The target was an SCP2 domain-containing protein from Archaea, and the binder was a 76-residue minibinder.

Target sequence: MSRLARPMIQFYTKEFFEELARRLNADAEWGKAMSSKTFRMVCSASDKKRSFLIAVAQGKVATSEASAETKADYHFEGRYESWVSLCKGEVEMERLIQQGKIRLAGSMSDVMGLMGPLNRIVLTARSFPKEF

Starting binder sequence: SVEWDAAGMRFMARFIIGYIRLIRATGDDDGLDDLDEMLRALRRIVRRLRRKYRDDPGMQRLLRRLDREVQRALRQ

Backbone model:
């Protein structure tokens, strides 16, 4: 039957973070800027109990399922709907942090060096189709 | 590239300004140490980018503008 629908990537799932990693790894500007960078961050949608690790090793991005206790350099935690608003471009990250809707744990001086990569991650997440 | 570094600097400035506003709105003096760390990191990064892009007037203008915006937020 010609009416079979292929499911799109669901936001904040294993498939979403795998696609994000694939696109970052294919991004020549990311590769050039991040070739010497190694760090780990955990992103959590706390109300859905979904956590994912984004591991960057010499610029190469790998993602996996995680928990709030997963060892990482940075932890970003917020409710699912806050992450949705960010991904849709309805709000910027600094606003969500200002409102206490996304909480950051980690070294503040180190996270400043992360602003370029964070910006690129958010833009990449916005750039491909997904369902919420 | 200059595009990558410019985008990162804009994000950083907005982040710091947002944090200044949060501290003021909540009266949370505990965040002042974190803010100091952020400002020291900003100075280091701006210094590096001024050198890296010493021949790029657009980047130099951007760095000056962002510094003024952060300083304005600190005064208010």

Every structure and every binding effect reported here was computed, and none was measured.

Trial 1 combined two mutations in the binder, Gly18 to Leu in helix 1 and Met38 to Ile in helix 2, and compared them with the starting design, which served as the first reference. Predicted binding was greatly reduced. In the reference, Gly18 only grazed the target's Gln98, while Met38 lay against the target's Met108 and Met112. The variant could not be placed on the target with any confidence, so its new contacts are unknown. One possible reason is that leucine filled space that glycine had left open beside the target. The reference was kept.

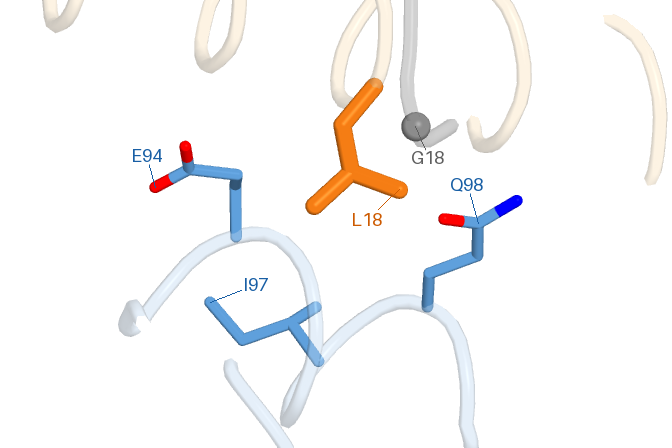
Close-up of Gly18 to Leu, with the old side chain in gray, the new one in orange and the target's Glu94, Ile97 and Gln98 in blue. These views use one predicted model apiece and draw its polar contacts as dashes; the text follows the consensus of the predictions, so the two can differ.

Trial 2 returned to the same two binder positions with Gly18 to Ser and Met38 to Leu. The pair was predicted to be strongly damaging, and the reference stayed as it was. Again no reliable placement emerged. Serine is small and leucine is as greasy as methionine, so neither change looks drastic on paper. Met38 may have mattered for its long, flexible side chain, which neither leucine nor isoleucine reproduces, but the two mutations were not separated.

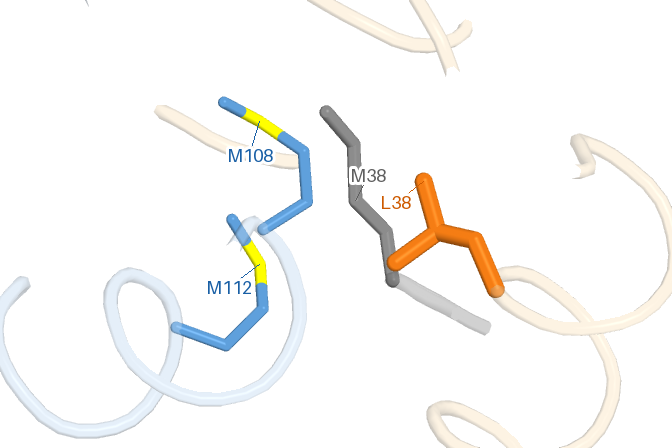
Close-up of Met38 to Leu, with the variant laid onto the earlier design's pose and the target's Met108 and Met112 drawn.

Trial 3 paired Arg14 to Phe with Gly18 to Asn, both in helix 1 of the binder. Predicted binding was much reduced, and neither mutation was carried forward. Arg14 had formed a salt bridge with the target's Glu94 while also lying against it. Phe14 still touched Glu94 but could not pair with its charge, which probably cost the interface something. Asn18 made fuller contact with the target's Gln98 than glycine had. Elsewhere, the binder's Phe15 gained contact with the target's Met108, but Glu37 lost its hydrogen bond to the backbone of Ser109, and Ile45 lost its contact with Met112.

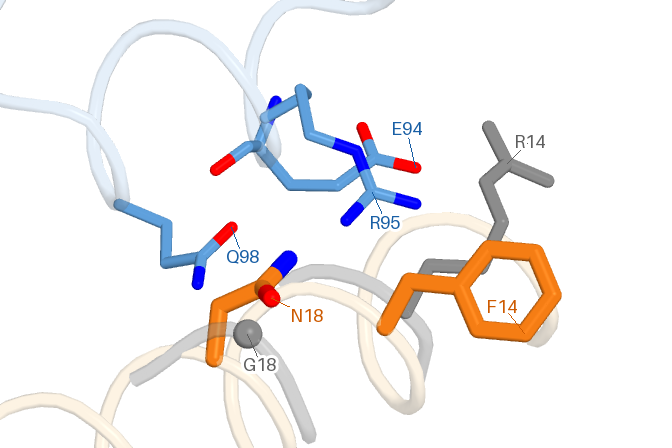
Close-up of Arg14 to Phe and Gly18 to Asn, with the target's Glu94, Arg95 and Gln98 drawn.

Trial 4 tested Gly18 to Phe together with Leu22 to Ile, one helical turn apart in helix 1. The combination was predicted to be highly damaging, and the reference was retained. Phe18 gained contact with the target's Ile97 and Gln98, yet Ile22 no longer held the contact with Gln98 that Leu22 had made. The binder's Glu37 also lost its hydrogen bond to the Ser109 backbone. A bulky aromatic ring at position 18 may have disturbed the neighboring contacts more than its own contacts repaid.

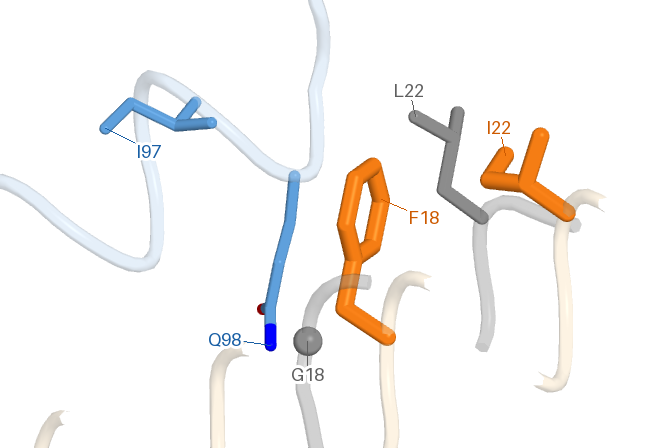
Close-up of Gly18 to Phe and Leu22 to Ile, with the target's Ile97 and Gln98 drawn.

Trial 5 made two changes in helix 1 of the binder, Ala7 to Gly and Met12 to Val. Predicted binding fell sharply, so the reference did not change. Ala7 had only skimmed the target's Asn119, whereas Met12 had rested on the target's Met112 and Met115. No trustworthy pose was found for the variant. Valine is shorter than methionine and would be expected to cover less of that greasy surface. Glycine also tends to loosen a helix, so either mutation could have contributed.

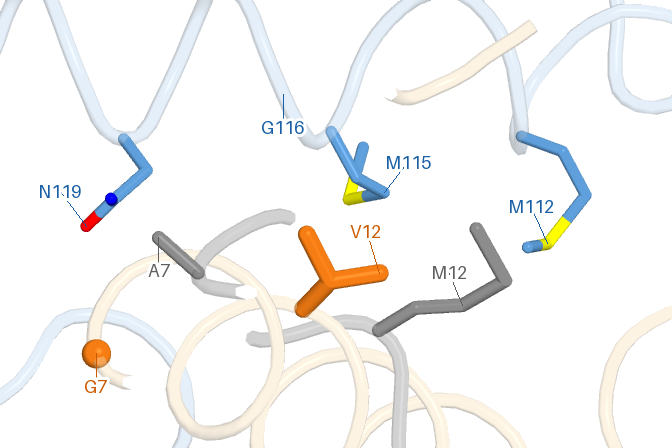
Close-up of Met12 to Val and Ala7 to Gly, with the target's Met112, Met115, Gly116 and Asn119 drawn.

Trial 6 joined Ser1 to Thr, in the loop at the start of the binder, with Leu22 to Ala in helix 1. This pair was predicted to be severely damaging, and the reference was unchanged. Ser1 had hydrogen-bonded to the target's Glu29, and Leu22 had covered part of the target's Gln98. The model did not settle on a convincing placement. Threonine keeps the hydroxyl group of serine, whereas alanine gives up most of leucine's bulk. Lost coverage at position 22 is therefore a plausible reason, though not an isolated one.

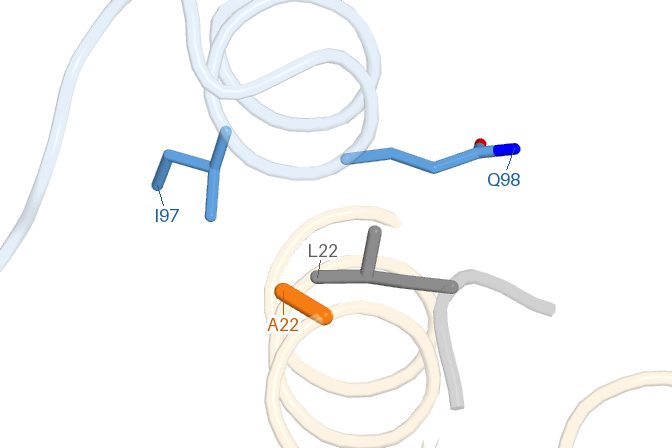
Close-up of Leu22 to Ala, with the target's Ile97 and Gln98 drawn.

Trial 7 brought together Arg14 to Lys in helix 1 and Asp34 to Tyr in helix 2. Predicted binding was reduced, though less severely than in the trials before it, and the reference stayed in place. Lys14 remained against the target's Glu94, but the salt bridge was no longer modelled, even though lysine is also positively charged. Tyr34 kept the contact with the target's Met108 that Asp34 had made. Loss of the salt bridge is the clearest change in the contacts, but a contribution from tyrosine cannot be excluded.

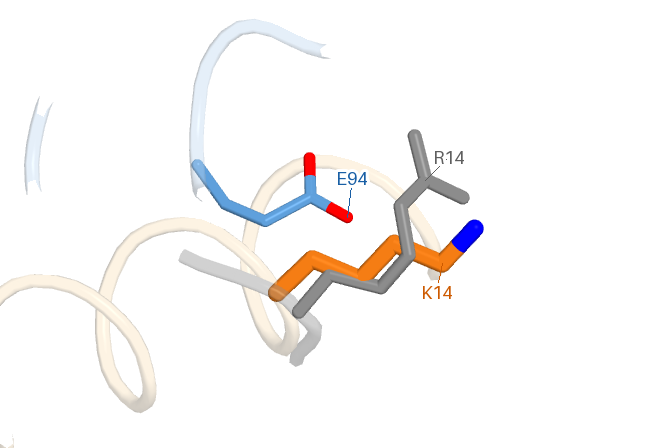
Close-up of Arg14 to Lys, with the target's Glu94 drawn.

Trial 8 introduced Arg21 to Pro in helix 1 and Glu37 to Arg in helix 2. Predicted binding was essentially unchanged, and the mutations were not adopted. Arg21 had barely reached the target's Gln98, and Pro21 made no steady contact. At position 37, glutamate had hydrogen-bonded to the backbone of the target's Ser109 and lain against that residue; Arg37 formed a hydrogen bond to Ser109 instead. The binder's Asp34 gained hydrogen bonds to the backbones of Met108 and Ser109. Phe15 exchanged contact with Met112 for contact with Met108, and Ile45 lost Met112. These new polar contacts may have offset the losses.

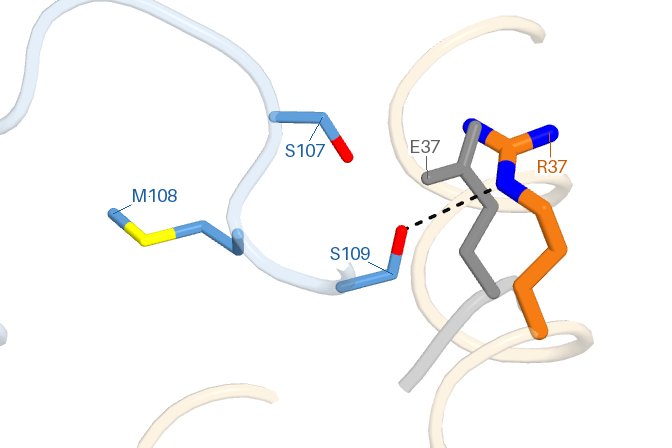
Close-up of Glu37 to Arg, with the target's Ser107, Met108 and Ser109 drawn.

Trial 9 placed Phe11 to Asp in helix 1 alongside Ala41 to Ile in helix 2. The result was a large predicted loss of binding, and the reference was kept. Phe11 had covered the target's Met93, Met115, Leu118 and Asn119, while the small Ala41 had sat against Ser109 and Met112. The variant had no dependable pose. A charged aspartate is poorly suited to a surface made mostly of methionine and leucine, which probably explains at least part of the loss. The effect of the larger isoleucine was not separated from it.

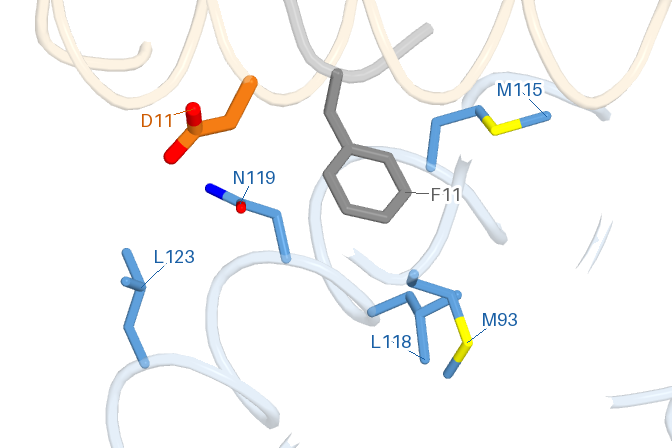
Close-up of Phe11 to Asp, with the target's Met93, Met115, Leu118, Asn119 and Leu123 drawn.

Trial 10 changed Ile16 to Met in helix 1 and Met38 to Asn in helix 2. Together they were predicted to be strongly damaging, and neither entered the reference. The binder shifted on the target. Met16 made only slight contact with Met108 and Met112, where Ile16 had rested firmly on Met112. Asn38 touched Met108 and Ser109 but no longer Met112. Phe15 gained Met93 and Leu118, and Tyr19 gained Ile97, but Ser1 lost its hydrogen bond to Glu29, and Trp4 lost contact with Glu29 and Trp30. Polar asparagine is likely a weaker partner than methionine for the greasy Met112.

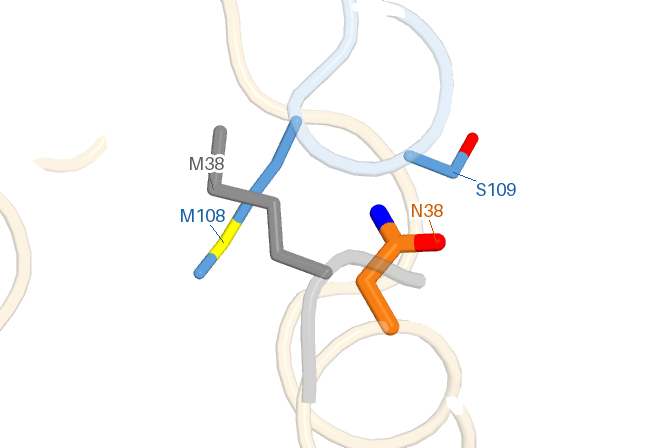
Close-up of Met38 to Asn, with the old binder laid onto the new pose and the target's Met108 and Ser109 drawn.

Trial 11 combined Gly18 to Ala in helix 1 with Glu37 to Gln in helix 2. Predicted binding was reduced by a wide margin, leaving the reference as before. Ala18 gained contact with the target's Glu94 and Gln98, but Gln37 had no steady contact in place of glutamate's hydrogen bond and packing at Ser109. The binder also moved. Phe15 left Met112 for Met93 and Leu118, Ile16 reached Val111, Ser1 lost its hydrogen bond to Glu29, and Trp4 lost Trp30. The loss of contact at position 37 may have contributed, but the shift in pose prevents a clean assignment.

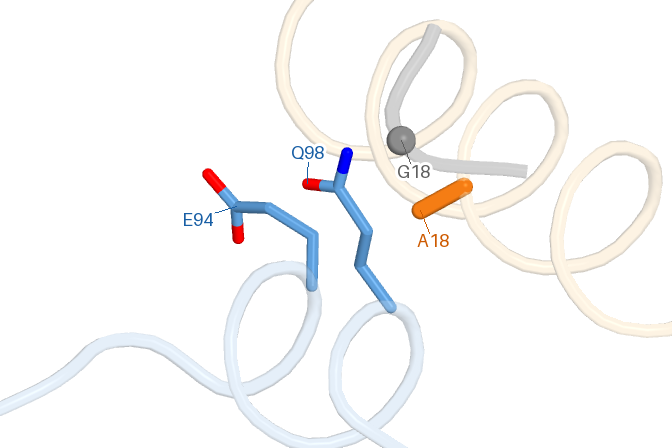
Close-up of Gly18 to Ala, with the target's Glu94 and Gln98 drawn.

Trial 12 repeated Phe11 to Asp, this time with Ile16 to Ala, also in helix 1. The pair was predicted to be very damaging, and the reference remained the same. Phe11 had lain across Met93, Met115, Leu118 and Asn119 of the target, and Ile16 had covered Met112. No pose could be trusted for the variant. Both mutations removed greasy bulk from a greasy surface, and aspartate added a charge as well, so a loss of hydrophobic contact is the likely reason.

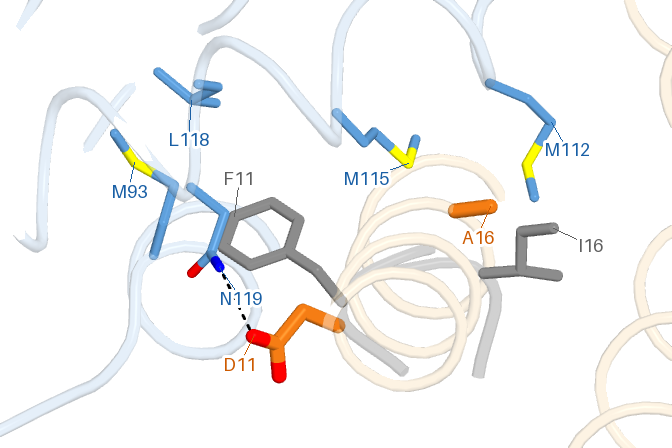
Close-up of Phe11 to Asp and Ile16 to Ala, with the target's Met93, Met112, Met115, Leu118 and Asn119 drawn.

Trial 13 tested Leu22 to Ser in helix 1 and Ala41 to Met in helix 2. A large reduction in predicted binding followed, and the reference was not replaced. Leu22 had contacted the target's Gln98, and Ala41 had fitted against Ser109 and Met112. The variant lacked a reliable placement. Serine is smaller and more polar than leucine, while methionine is much larger than alanine. Crowding at position 41 is one possible reason, but the change at position 22 could equally have played a part.

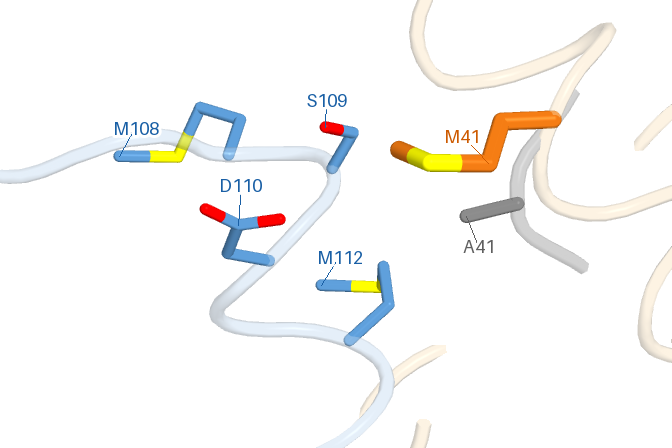
Close-up of Ala41 to Met, with the variant laid onto the earlier design's pose and the target's Met108, Ser109, Asp110 and Met112 drawn.

Trial 14 moved away from the interface, with Leu32 to Glu in helix 2 and Gln71 to Arg in helix 3. The mutations were nevertheless predicted to be strongly damaging, and the reference held. Neither original residue had touched the target steadily, and no confident pose was obtained, so the contacts do not explain the loss. Replacing a greasy leucine with a charged glutamate might have upset the binder's own fold, but that remains a guess.

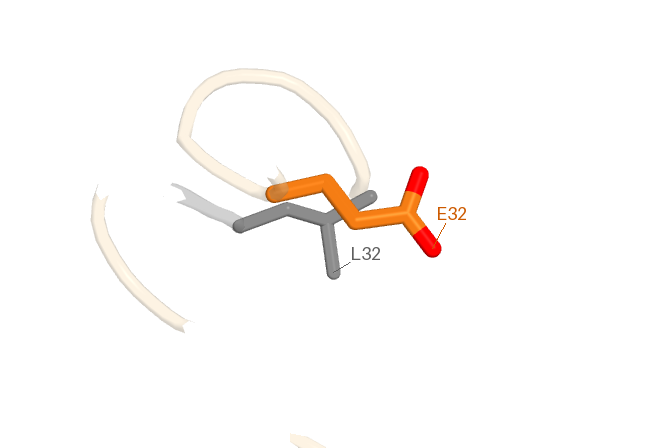
Close-up of Leu32 to Glu, with the variant laid onto the earlier design's pose and no target residue close enough to be drawn.

Trial 15 substituted Trp4 to Leu in helix 1 and Asp34 to Phe in helix 2. Predicted binding was drastically reduced, and the reference was left unaltered. Trp4 had made the broadest contact of any binder residue, touching Glu29, Trp30, Ala33, Met34, Gly116, Pro117 and Arg120 of the target. Asp34 had contacted only Met108. The variant could not be positioned with confidence. Leucine is greasy but much smaller than tryptophan and has no aromatic ring, so it probably could not cover the same area.

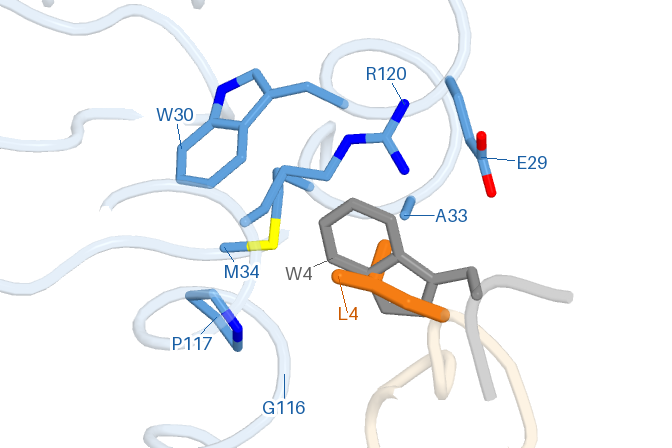
Close-up of Trp4 to Leu, with the target's Glu29, Trp30, Ala33, Met34, Gly116, Pro117 and Arg120 drawn.

Trial 16 paired Ser1 to Asp in the opening loop with Asp34 to Thr in helix 2. Predicted binding was reduced, plainly but not drastically, and the reference was kept. Asp1 lost the hydrogen bond to the target's Glu29. Thr34 still lay against Met108, and Phe15 gained contact with that same methionine, but Trp4 lost Gly116, and Glu37 lost its hydrogen bond to the Ser109 backbone. Aspartate and Glu29 are both negatively charged, so repulsion between them is a reasonable explanation.

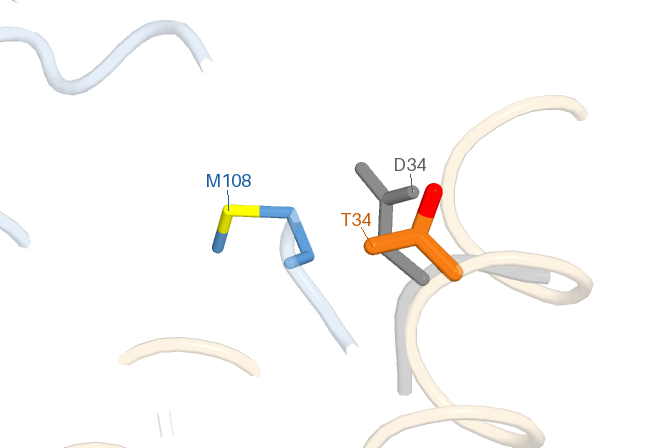
Close-up of Asp34 to Thr, with the target's Met108 drawn.

Trial 17 joined Leu42 to Gln in helix 2 with Asp56 to Asn in the loop between helices 2 and 3. Predicted binding was improved, and both mutations were carried into a new reference. Neither position touched the target steadily before or after the change. Elsewhere, the binder's Tyr19 gained contact with the target's Ile97, while Glu37 lost its hydrogen bond to the Ser109 backbone. These modest shifts do not clearly account for the gain. Glutamine may simply have suited an exposed position better than leucine, but neither mutation was tested alone.

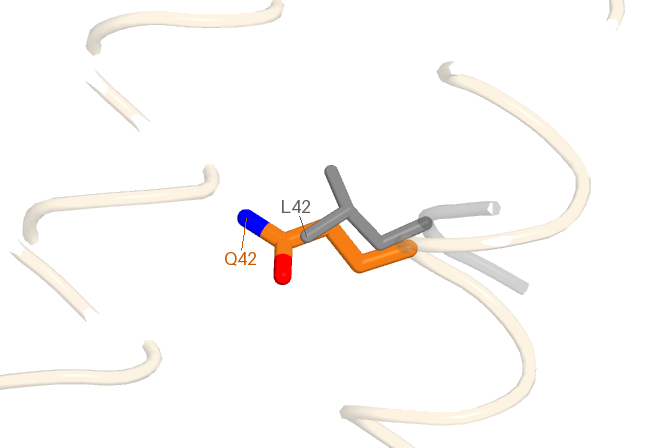
Close-up of Leu42 to Gln, with no target residue close enough to be drawn.

Trial 18, built on the reference carrying Gln42 and Asn56, combined Gly18 to Asn in helix 1 with Arg44 to Pro in helix 2. The pair was predicted to be heavily damaging, so that reference was retained. Gly18 had lightly touched Glu94, Ile97 and Gln98; Asn18 settled against Gln98. Arg44 had only brushed Ser109, and Pro44 did not contact the target steadily. The binder shifted, with Tyr19 losing Ile97 and Arg21 losing Gln98. Proline commonly disrupts helices, which may have contributed, although asparagine at position 18 had also been part of the damaging pair in trial 3.

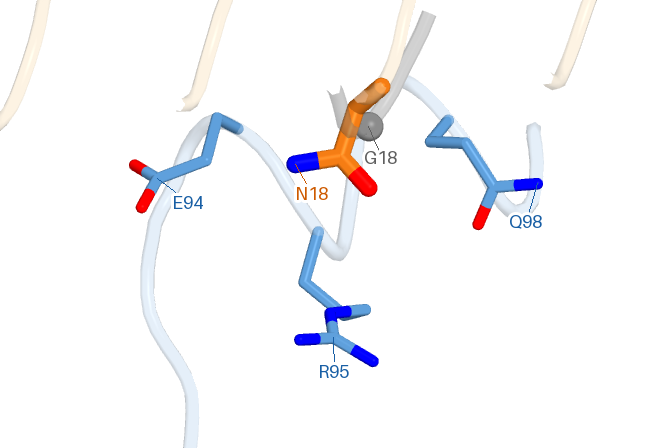
Close-up of Gly18 to Asn, with the target's Glu94, Arg95 and Gln98 drawn.

Trial 19 added Arg10 to Glu in helix 1 and Leu49 to Lys in helix 2. Predicted binding was improved again, and the two mutations joined Gln42 and Asn56 in the reference. Neither Glu10 nor Lys49 made steady contact with the target, and nor had the residues they replaced. The visible changes were at other positions: the binder's Phe15 gained contact with Met93, and Arg21 formed a salt bridge with Glu94. That added pairing of opposite charges may have helped, but how the two distant mutations favored it is not evident from the contacts.

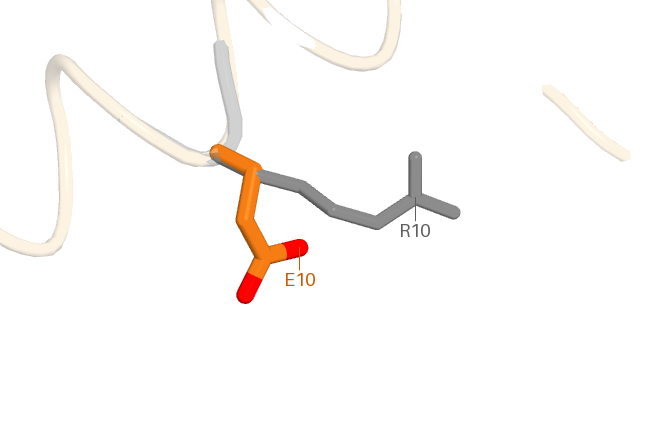
Close-up of Arg10 to Glu, with no target residue close enough to be drawn.

The best design overall was therefore the one reached in trial 19. It carried Arg10 to Glu, Leu42 to Gln, Leu49 to Lys and Asp56 to Asn, and its predicted binding was far better than that of the starting design.

Final binder sequence: SVEWDAAGMEFMARFIIGYIRLIRATGDDDGLDDLDEMLRAQRRIVRRKRRKYRDNPGMQRLLRRLDREVQRALRQ

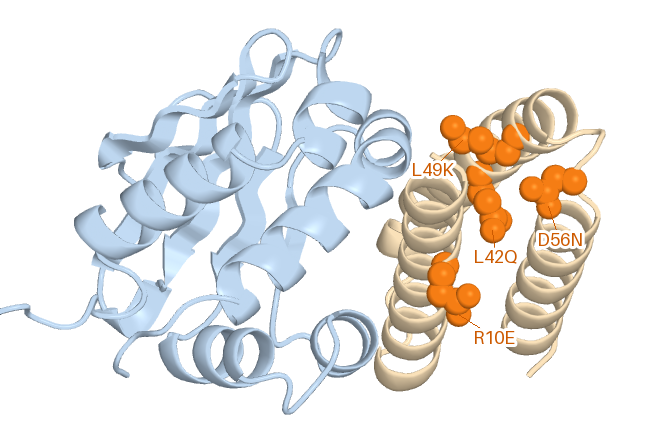
The whole final complex, with the target in pale blue, the binder in pale orange and the side chains that differ from the start shown as orange spheres.

Taken together, the predictions favored a binder that presents a broad greasy face from helix 1, supported by helix 2. In the final model, Trp4 covered the region around the target's Trp30, Met34 and Pro117, and the one replacement tried there, leucine, came in a strongly damaging pair. Phe11, Met12, Phe15 and Ile16 lay along the target's methionine-rich surface, with Met38, Ala41 and Ile45 completing the contact around Met112. The predictions favored large aromatic side chains at positions 4 and 11, and greasy ones at 12, 16 and 38. Aspartate at position 11 appeared in two strongly damaging pairs.

Size mattered as well as greasiness. Every replacement tried at Gly18, whether small, polar or bulky, belonged to a strongly damaging pair, as did both larger residues at Ala41. Leucine is the safer choice at position 22, since isoleucine, alanine and serine all appeared in pairs that fared badly.

At the polar edge, the predictions favored arginine at position 14, facing the target's Glu94, and serine at position 1, beside Glu29. Lysine at 14 and aspartate at 1 each accompanied a plain loss. Position 37 was less clear: arginine was part of an unchanged pair and glutamine part of a strongly damaging one. At Asp34, tyrosine, phenylalanine and threonine all came in unfavorable pairs, but none was isolated.

Away from the target, polar or charged residues at positions 10, 42, 49 and 56 accompanied both gains, although glutamate at position 32 belonged to a damaging pair. Noncontact positions are therefore worth exploring, but not freely interchangeable. Because mutations were always made two at a time, each of these preferences remains a computed tendency rather than a proven effect of a single residue.